# Side-chain swaps in a minibinder against purine nucleoside phosphorylase

The starting design was a 72-residue helical minibinder that lay with its first helix across a purine nucleoside phosphorylase from Eubacteriales. The target sequence used here may represent only one domain of that protein.

Target sequence: MKRILVVTHCILNRASKVKSYNVEEINEENELRKELLKEVFEKDIELLQLPCPEFTMYGAKRWGHVKDQFDNPFFRNHCKNILNPVIDQLIEYYSNKEKFQVIGIVAIDGSPSCGYNFTCKGNYGGELGGCTTLNEKIESIILENESGVFMEELKKLLNDNSISIPIRTLKDEITYLKKL

Starting design: NRRSRRARFNQALAVLEHNPLGDDAVSVAERHIETGGQTPNQRRLAYELLQRRLKAFPDDQKAKAVIARLAQ

The two are predicted to dock like this:
Amino acid sequence: MKRILVVTHCILNRASKVKSYNVEEINEENELRKELLKEVFEKDIELLQLPCPEFTMYGAKRWGHVKDQFDNPFFRNHCKNILNPVIDQLIEYYSNKEKFQVIGIVAIDGSPSCGYNFTCKGNYGGELGGCTTLNEKIESIILENESGVFMEELKKLLNDNSISIPIRTLKDEITYLKKL
Amino acid sequence: NRRSRRARFNQALAVLEHNPLGDDAVSVAERHIETGGQTPNQRRLAYELLQRRLKAFPDDQKAKAVIARLAQ
Repeated sequence: MKRILVVTHCILNRASKVKSYNVEEINEENELRKELLKEVFEKDIELLQLPCPEFTMYGAKRWGHVKDQFDNPFFRNHCKNILNPVIDQLIEYYSNKEKFQVIGIVAIDGSPSCGYNFTCKGNYGGELGGCTTLNEKIESIILENESGVFMEELKKLLNDNSISIPIRTLKDEITYLKKL
Repeated sequence: NRRSRRARFNQALAVLEHNPLGDDAVSVAERHIETGGQTPNQRRLAYELLQRRLKAFPDDQKAKAVIARLAQ
């Protein structure tokens, strides 16, 4: 039986991440993903990488967004479209349970797209040059106890196909894998 | 909370980097520096970005004042 771990895009490919000015958080995340991958390879676990919804919509020139900017039918439909091939693979794995076990999905908390337990929200966006309300827009940014848009669409697609897979953050997944 | 303040400062630095010619970028950086809670690396990045602005606008007294505050 082959065990499969689904991972958000940036766990394998950080080149697609938007620039962050919180260097300590970047470095911690990088060390945790290295630790995760070490456990994965030592335990002979296979990886299924999710696409990056932000990079595939906005490209390399994007800067940071909040969930409210992604919470629209266009970005949600984009998320569904890029997830469909992954959902088809998961359906095939679940149809062949004697061969395959999907053990989890690893999420990145705080992300407006890939957050699971909390995400970044706010009344932020629009024209920045000459904006007299820019301070108020930035002050509205908070972390809320909800998932990012991509993670919400993923959960919907899984539920629609009667697929139940645990979703964990990096730290929680490392802890889980070490107990296997 | 602290994590939200870091998110706000992250966006303030993004504004300063991506719209360095806008008058509001310095004002946004100043406000979030005054609020506190930024990391040492966030302060260093704010300093570097404001130095780039002073190269373009050597007479920007607000940018100079914010840089002096960061040096404390």

At one end of helix 1, binder residues R3, S4 and R8 met the target around F118 and the stretch from I138 to L143. Farther along, binder Q11 rested among target G64, Y124 and I141. Binder N10, L13, A14 and E17 gathered around target Y21, while A14, V15 and H18 lay against target W63. Helix 2 leaned on the target helix bearing L134, N135, I138 and E139, and helix 3 and the loop before it reached target Y21, V23 and E24.

All structures were computed, so every effect on binding is a prediction, not a measurement. Each mutant was made from, and compared with, the best design so far, called the template.

## S4N

Replacing serine with asparagine near the start of binder helix 1 gave a mutant that ranked far better. Both residues rested on target I142 and hydrogen-bonded to the backbone of target L143, so the local contacts did not explain the gain. Elsewhere, binder F9 came against target Y21 as binder N10 lost its packing there, and binder V28 and H32 picked up contacts with target N135. These shifts may have reflected a better overall fit. S4N was carried forward.

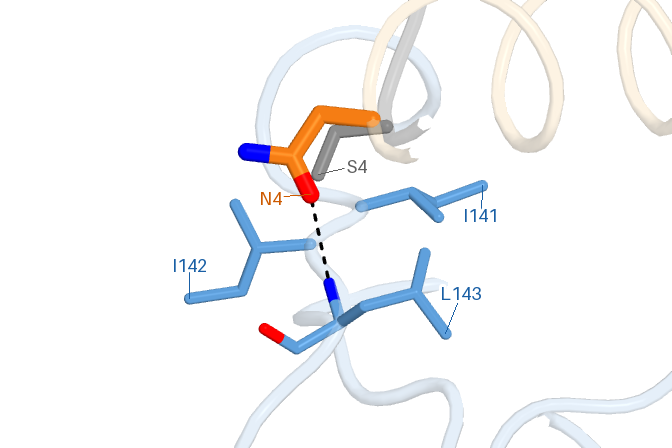
S4N beside target I141, I142 and L143, with the old side chain in gray, the new one in orange and target residues in blue. Only one of the repeated predictions is pictured each time, with dashes for its possible hydrogen bonds; the description keeps to bonds found in a majority of the models.

## H32F

Predicted affinity was higher with phenylalanine at position 32 of binder helix 2. The histidine had touched target I138 and hydrogen-bonded to target N135, whereas the phenylalanine made no consistent contact with the target. A few other packing contacts disappeared, but binder S27 now hydrogen-bonded to N135. The benefit was probably indirect, perhaps a resettling of helix 2. H32F joined S4N in the template.

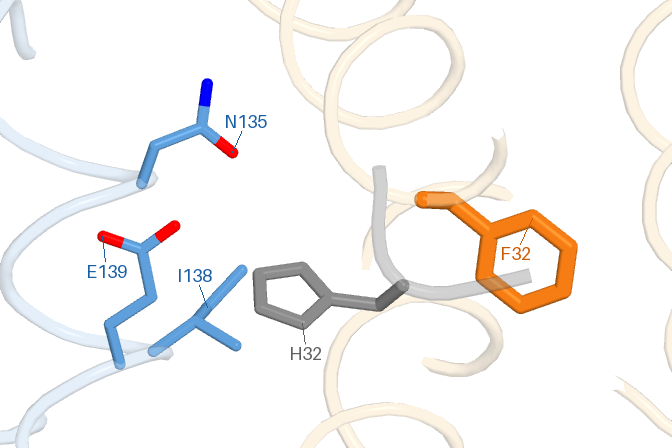
H32F with target N135, I138 and E139.

## Q11R

This mutant, with arginine in the middle of binder helix 1, ranked worse. The glutamine had fitted against target G64, Y124 and I141. Arginine kept Y124 and I141 and formed a hydrogen bond to the backbone of target H65, but it left G64, and binder A14 and V15 came away from target W63. The longer, charged side chain may have bought its hydrogen bond at the cost of nearby hydrophobic packing. The template kept Q11.

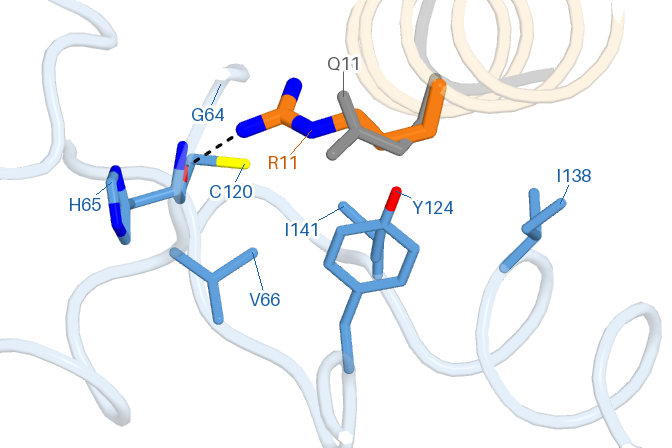
Q11R among target G64, H65, Y124 and I141.

## N10Q

Lengthening the amide at binder position 10, in helix 1, left predicted affinity about the same. In the template, asparagine hydrogen-bonded to target S20 and the backbone of target Y21, and also lay against Y21. Glutamine preserved the Y21 interactions and exchanged S20 for the backbone of target K19. Binder Q42 gained a hydrogen bond to Y21, while binder R6 lost one to target N22. The loop apparently accommodated either amide, and the swap was not adopted.

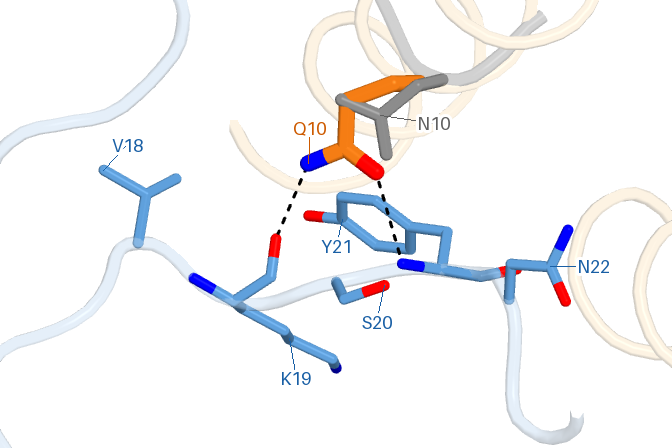
N10Q alongside target K19, S20, Y21 and N22.

## R3M

Methionine at position 3, at the beginning of binder helix 1, lowered predicted affinity. Arginine had spanned target F118 and L143, but methionine reached only L143. Hydrogen bonds from binder R6 and N10 to target N22 and S20, respectively, also disappeared. Arginine's long chain and flat guanidinium group can lie against an aromatic ring, which may explain why it suited this hydrophobic patch. R3 was retained.

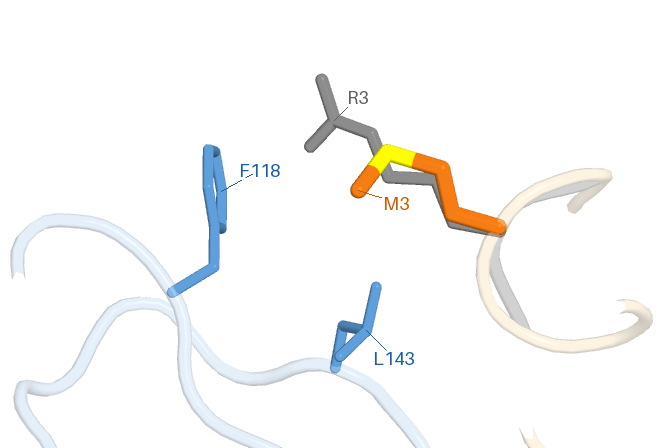
R3M with target F118 and L143.

## N10I

The mutant with isoleucine at binder position 10 ranked far worse. It could not be placed on the target reliably, so its contacts were unknown. Asparagine had hydrogen-bonded to target S20 and the Y21 backbone, and a branched hydrocarbon side chain offers no such bonds. That loss was a plausible cause, though shape may also have mattered. The template was unchanged.

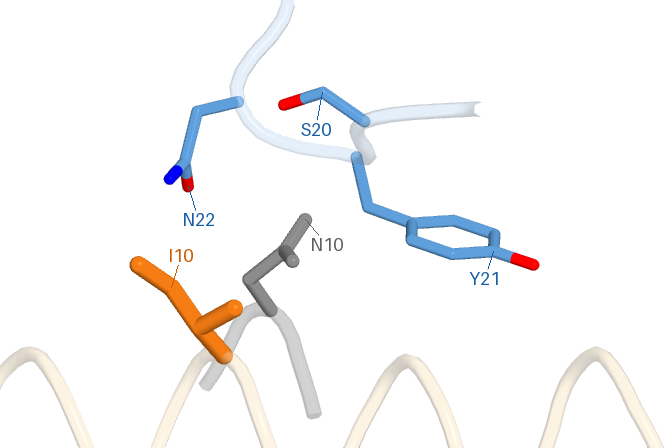
N10I overlaid on the template's pose, near target S20, Y21 and N22.

## D24Q

Exchanging aspartate for glutamine early in binder helix 2 produced a design that ranked better. Both side chains lay against target L134, and the new contact arose elsewhere, between binder loop residue N19 and target L128. A neutral, longer side chain may have been easier to accommodate beside leucine than a carboxylate, which is costly to shield from water. The template now carried S4N+H32F+D24Q.

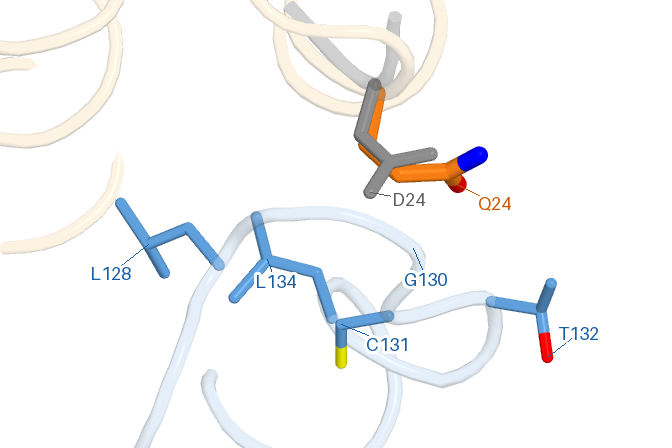
D24Q with target L128, G130, C131, T132 and L134.

## E17Q

Predicted affinity was far lower when glutamate 17, late in binder helix 1, became glutamine. The glutamate had formed a salt bridge with target K19 and a hydrogen bond with target Y21 while resting against both. Modelling gave no dependable arrangement for the mutant complex. Because glutamine is almost the same size and shape, the missing negative charge was the likeliest explanation. E17 stayed.

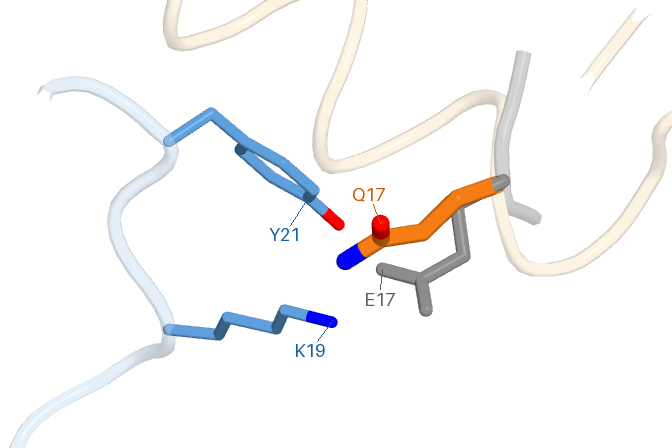
E17Q superimposed on the template's pose, with target K19 and Y21.

## R8E

Reversing the charge at position 8 of binder helix 1 made the design rank far worse. Arginine had lain along target I138, E139 and I141 and hydrogen-bonded to the backbone of the latter two. The mutant's position on the target was uncertain. Glutamate is shorter and cannot donate side-chain hydrogen bonds to backbone carbonyls, and it may also have been repelled by target E139. The swap was discarded.

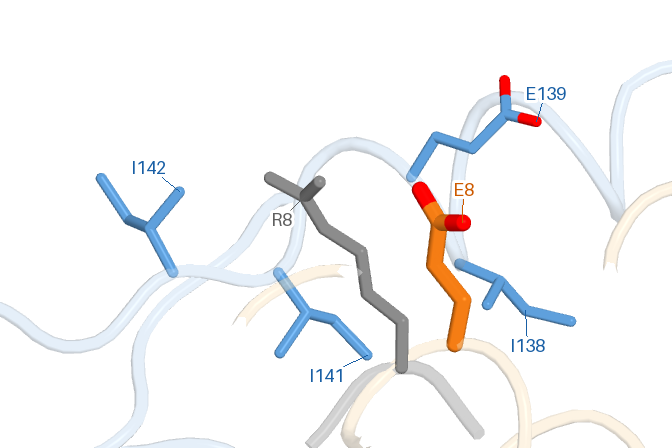
R8E laid onto the template's pose, beside target I138, E139, I141 and I142.

## N10L

With leucine at binder position 10, predicted affinity was far lower. The template's asparagine touched target Y21 and hydrogen-bonded to its backbone, whereas the mutant had no well-defined binding mode. Leucine is close to asparagine in shape and lacks isoleucine's branch next to the backbone. Since both hydrocarbons fared badly and glutamine was tolerated, polarity appeared to matter more here than exact shape. The template kept N10.

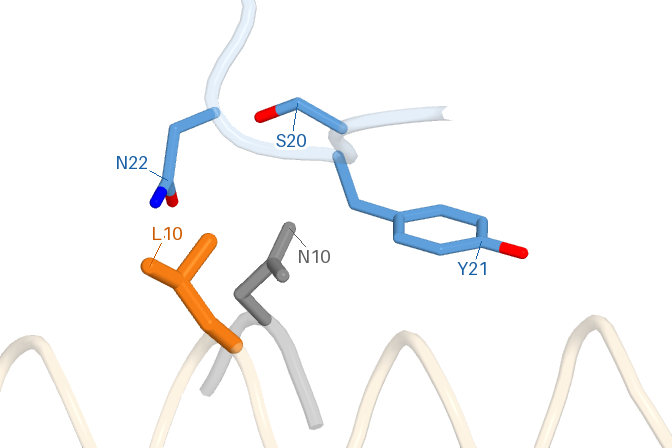
N10L overlaid on the template's pose, with target S20, Y21 and N22.

## Q11I

Isoleucine at position 11 of binder helix 1 ranked about level with the template. It met target G64, Y124 and I141 just as glutamine had, although binder V15 lost touch with target L134. Taken with the arginine mutant, this suggested that position 11 depended on fitting its space and did not require an amide. Glutamine remained in place.

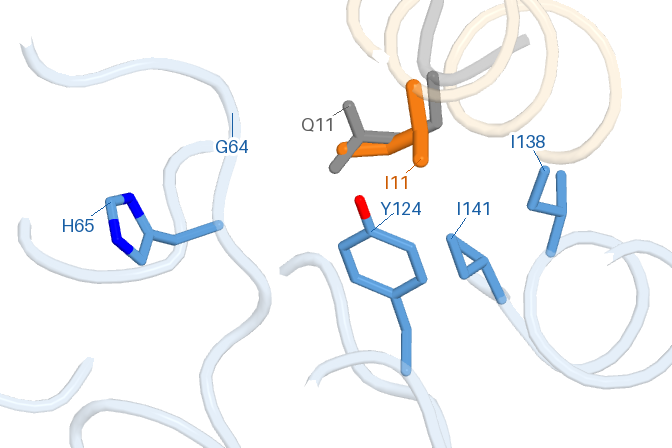
Q11I among target G64, H65, Y124, I138 and I141.

## A14V

Enlarging alanine 14 of binder helix 1 to valine lowered predicted affinity. Either residue touched target Y21 and W63, but with valine the neighbors lost packing: binder Q11 against target G64, V15 against W63, and E17 against K19. The added methyl groups probably held the helix away from a surface that alanine let it approach closely. A14 was kept.

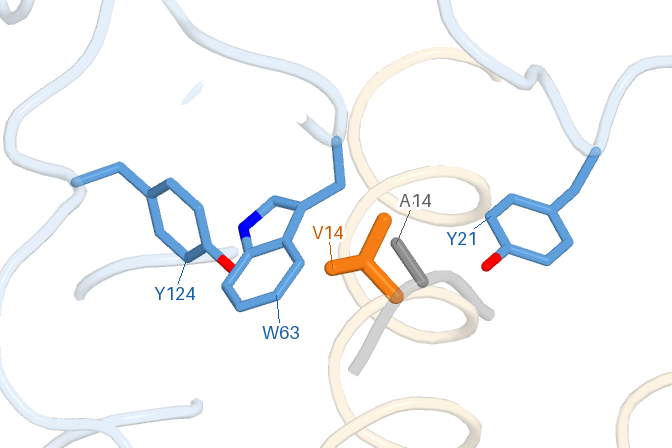
A14V with target Y21, W63 and Y124.

## L13V

The design ranked far worse with valine in place of leucine 13 in binder helix 1. Both side chains contacted target Y21, so the contacts alone did not account for so large a drop. The shorter valine may have covered the ring less fully, and its lower tendency to form helices may have contributed. The template retained leucine.

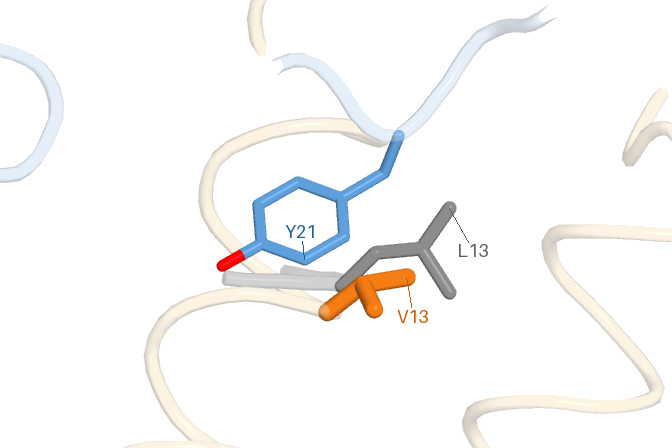
L13V next to target Y21.

## Q42Y

A tyrosine at position 42, in binder helix 3, gave lower predicted affinity. Glutamine had only grazed target Y21 and N22, whereas tyrosine settled against both. The contacts offered no clear reason for the decline, and showed that more packing did not guarantee a better rank. The swap was not carried forward.

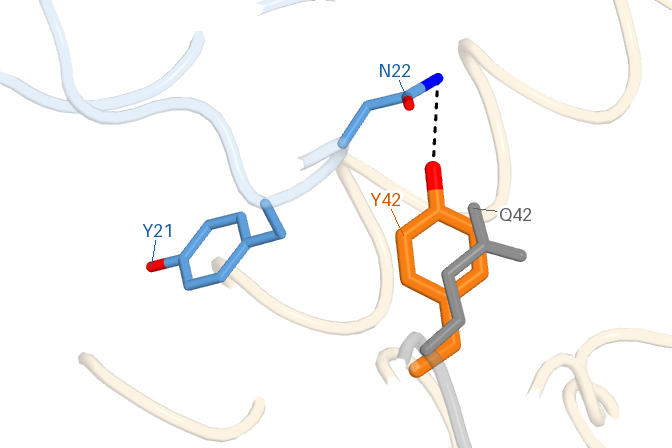
Q42Y beside target Y21 and N22.

## N4R

When asparagine 4 of binder helix 1 became arginine, the mutant ranked far worse. Asparagine had rested on target I142 and hydrogen-bonded to the backbone of target L143. Arginine did neither and merely brushed L143. Serine had also made both interactions, so this site seemed to suit a short polar side chain. N4 stayed in the template.

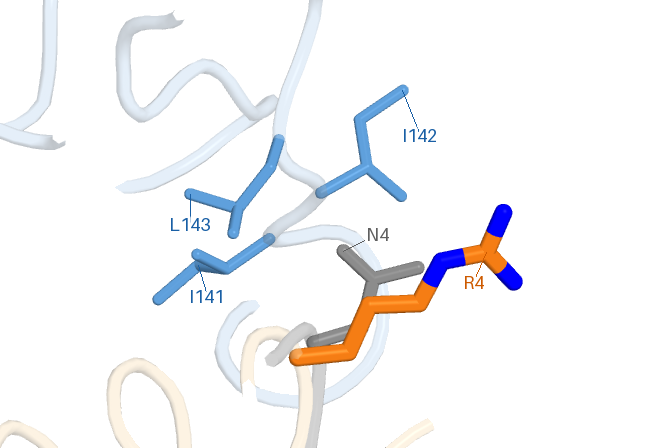
N4R with target I141, I142 and L143.

## S4N+D24Q+H32F and what the target favors

The best design overall carried S4N+D24Q+H32F. It ranked far better than the starting design, and its interface was predicted with confidence.

Final design: NRRNRRARFNQALAVLEHNPLGDQAVSVAERFIETGGQTPNQRRLAYELLQRRLKAFPDDQKAKAVIARLAQ

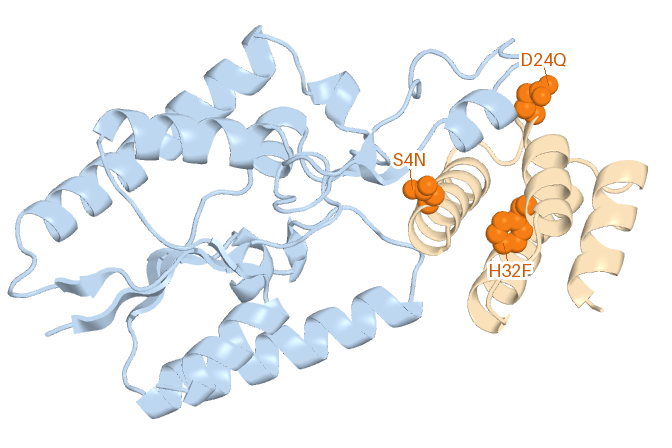
The whole final complex, with the target in pale blue, the binder in pale orange and the side chains changed by S4N+D24Q+H32F as orange spheres.

The predictions favor a binder whose first helix carries most of the interface and joins two target patches. At the patch formed by target F118 and I138 to L143, they favor arginine at binder position 3 for packing, asparagine at 4 for a backbone hydrogen bond, and arginine at 8 for both. Around target K19, Y21 and W63, they favor an amide at binder position 10, leucine at 13, a small alanine at 14 and a negatively charged glutamate at 17. Between the patches, glutamine and isoleucine serve about equally at position 11. On binder helix 2, neutral glutamine at 24 is preferred beside target L134, and phenylalanine at 32 appears to help indirectly.

The swaps to avoid, by these predictions, are aliphatic residues at binder position 10, loss of charge at 17, charge reversal at 8, arginine at 4 or 11, valine at 13 or 14, methionine at 3 and tyrosine at 42. Along helix 1, the models favor keeping the polar anchors and the close fit over adding bulk or hydrophobic surface.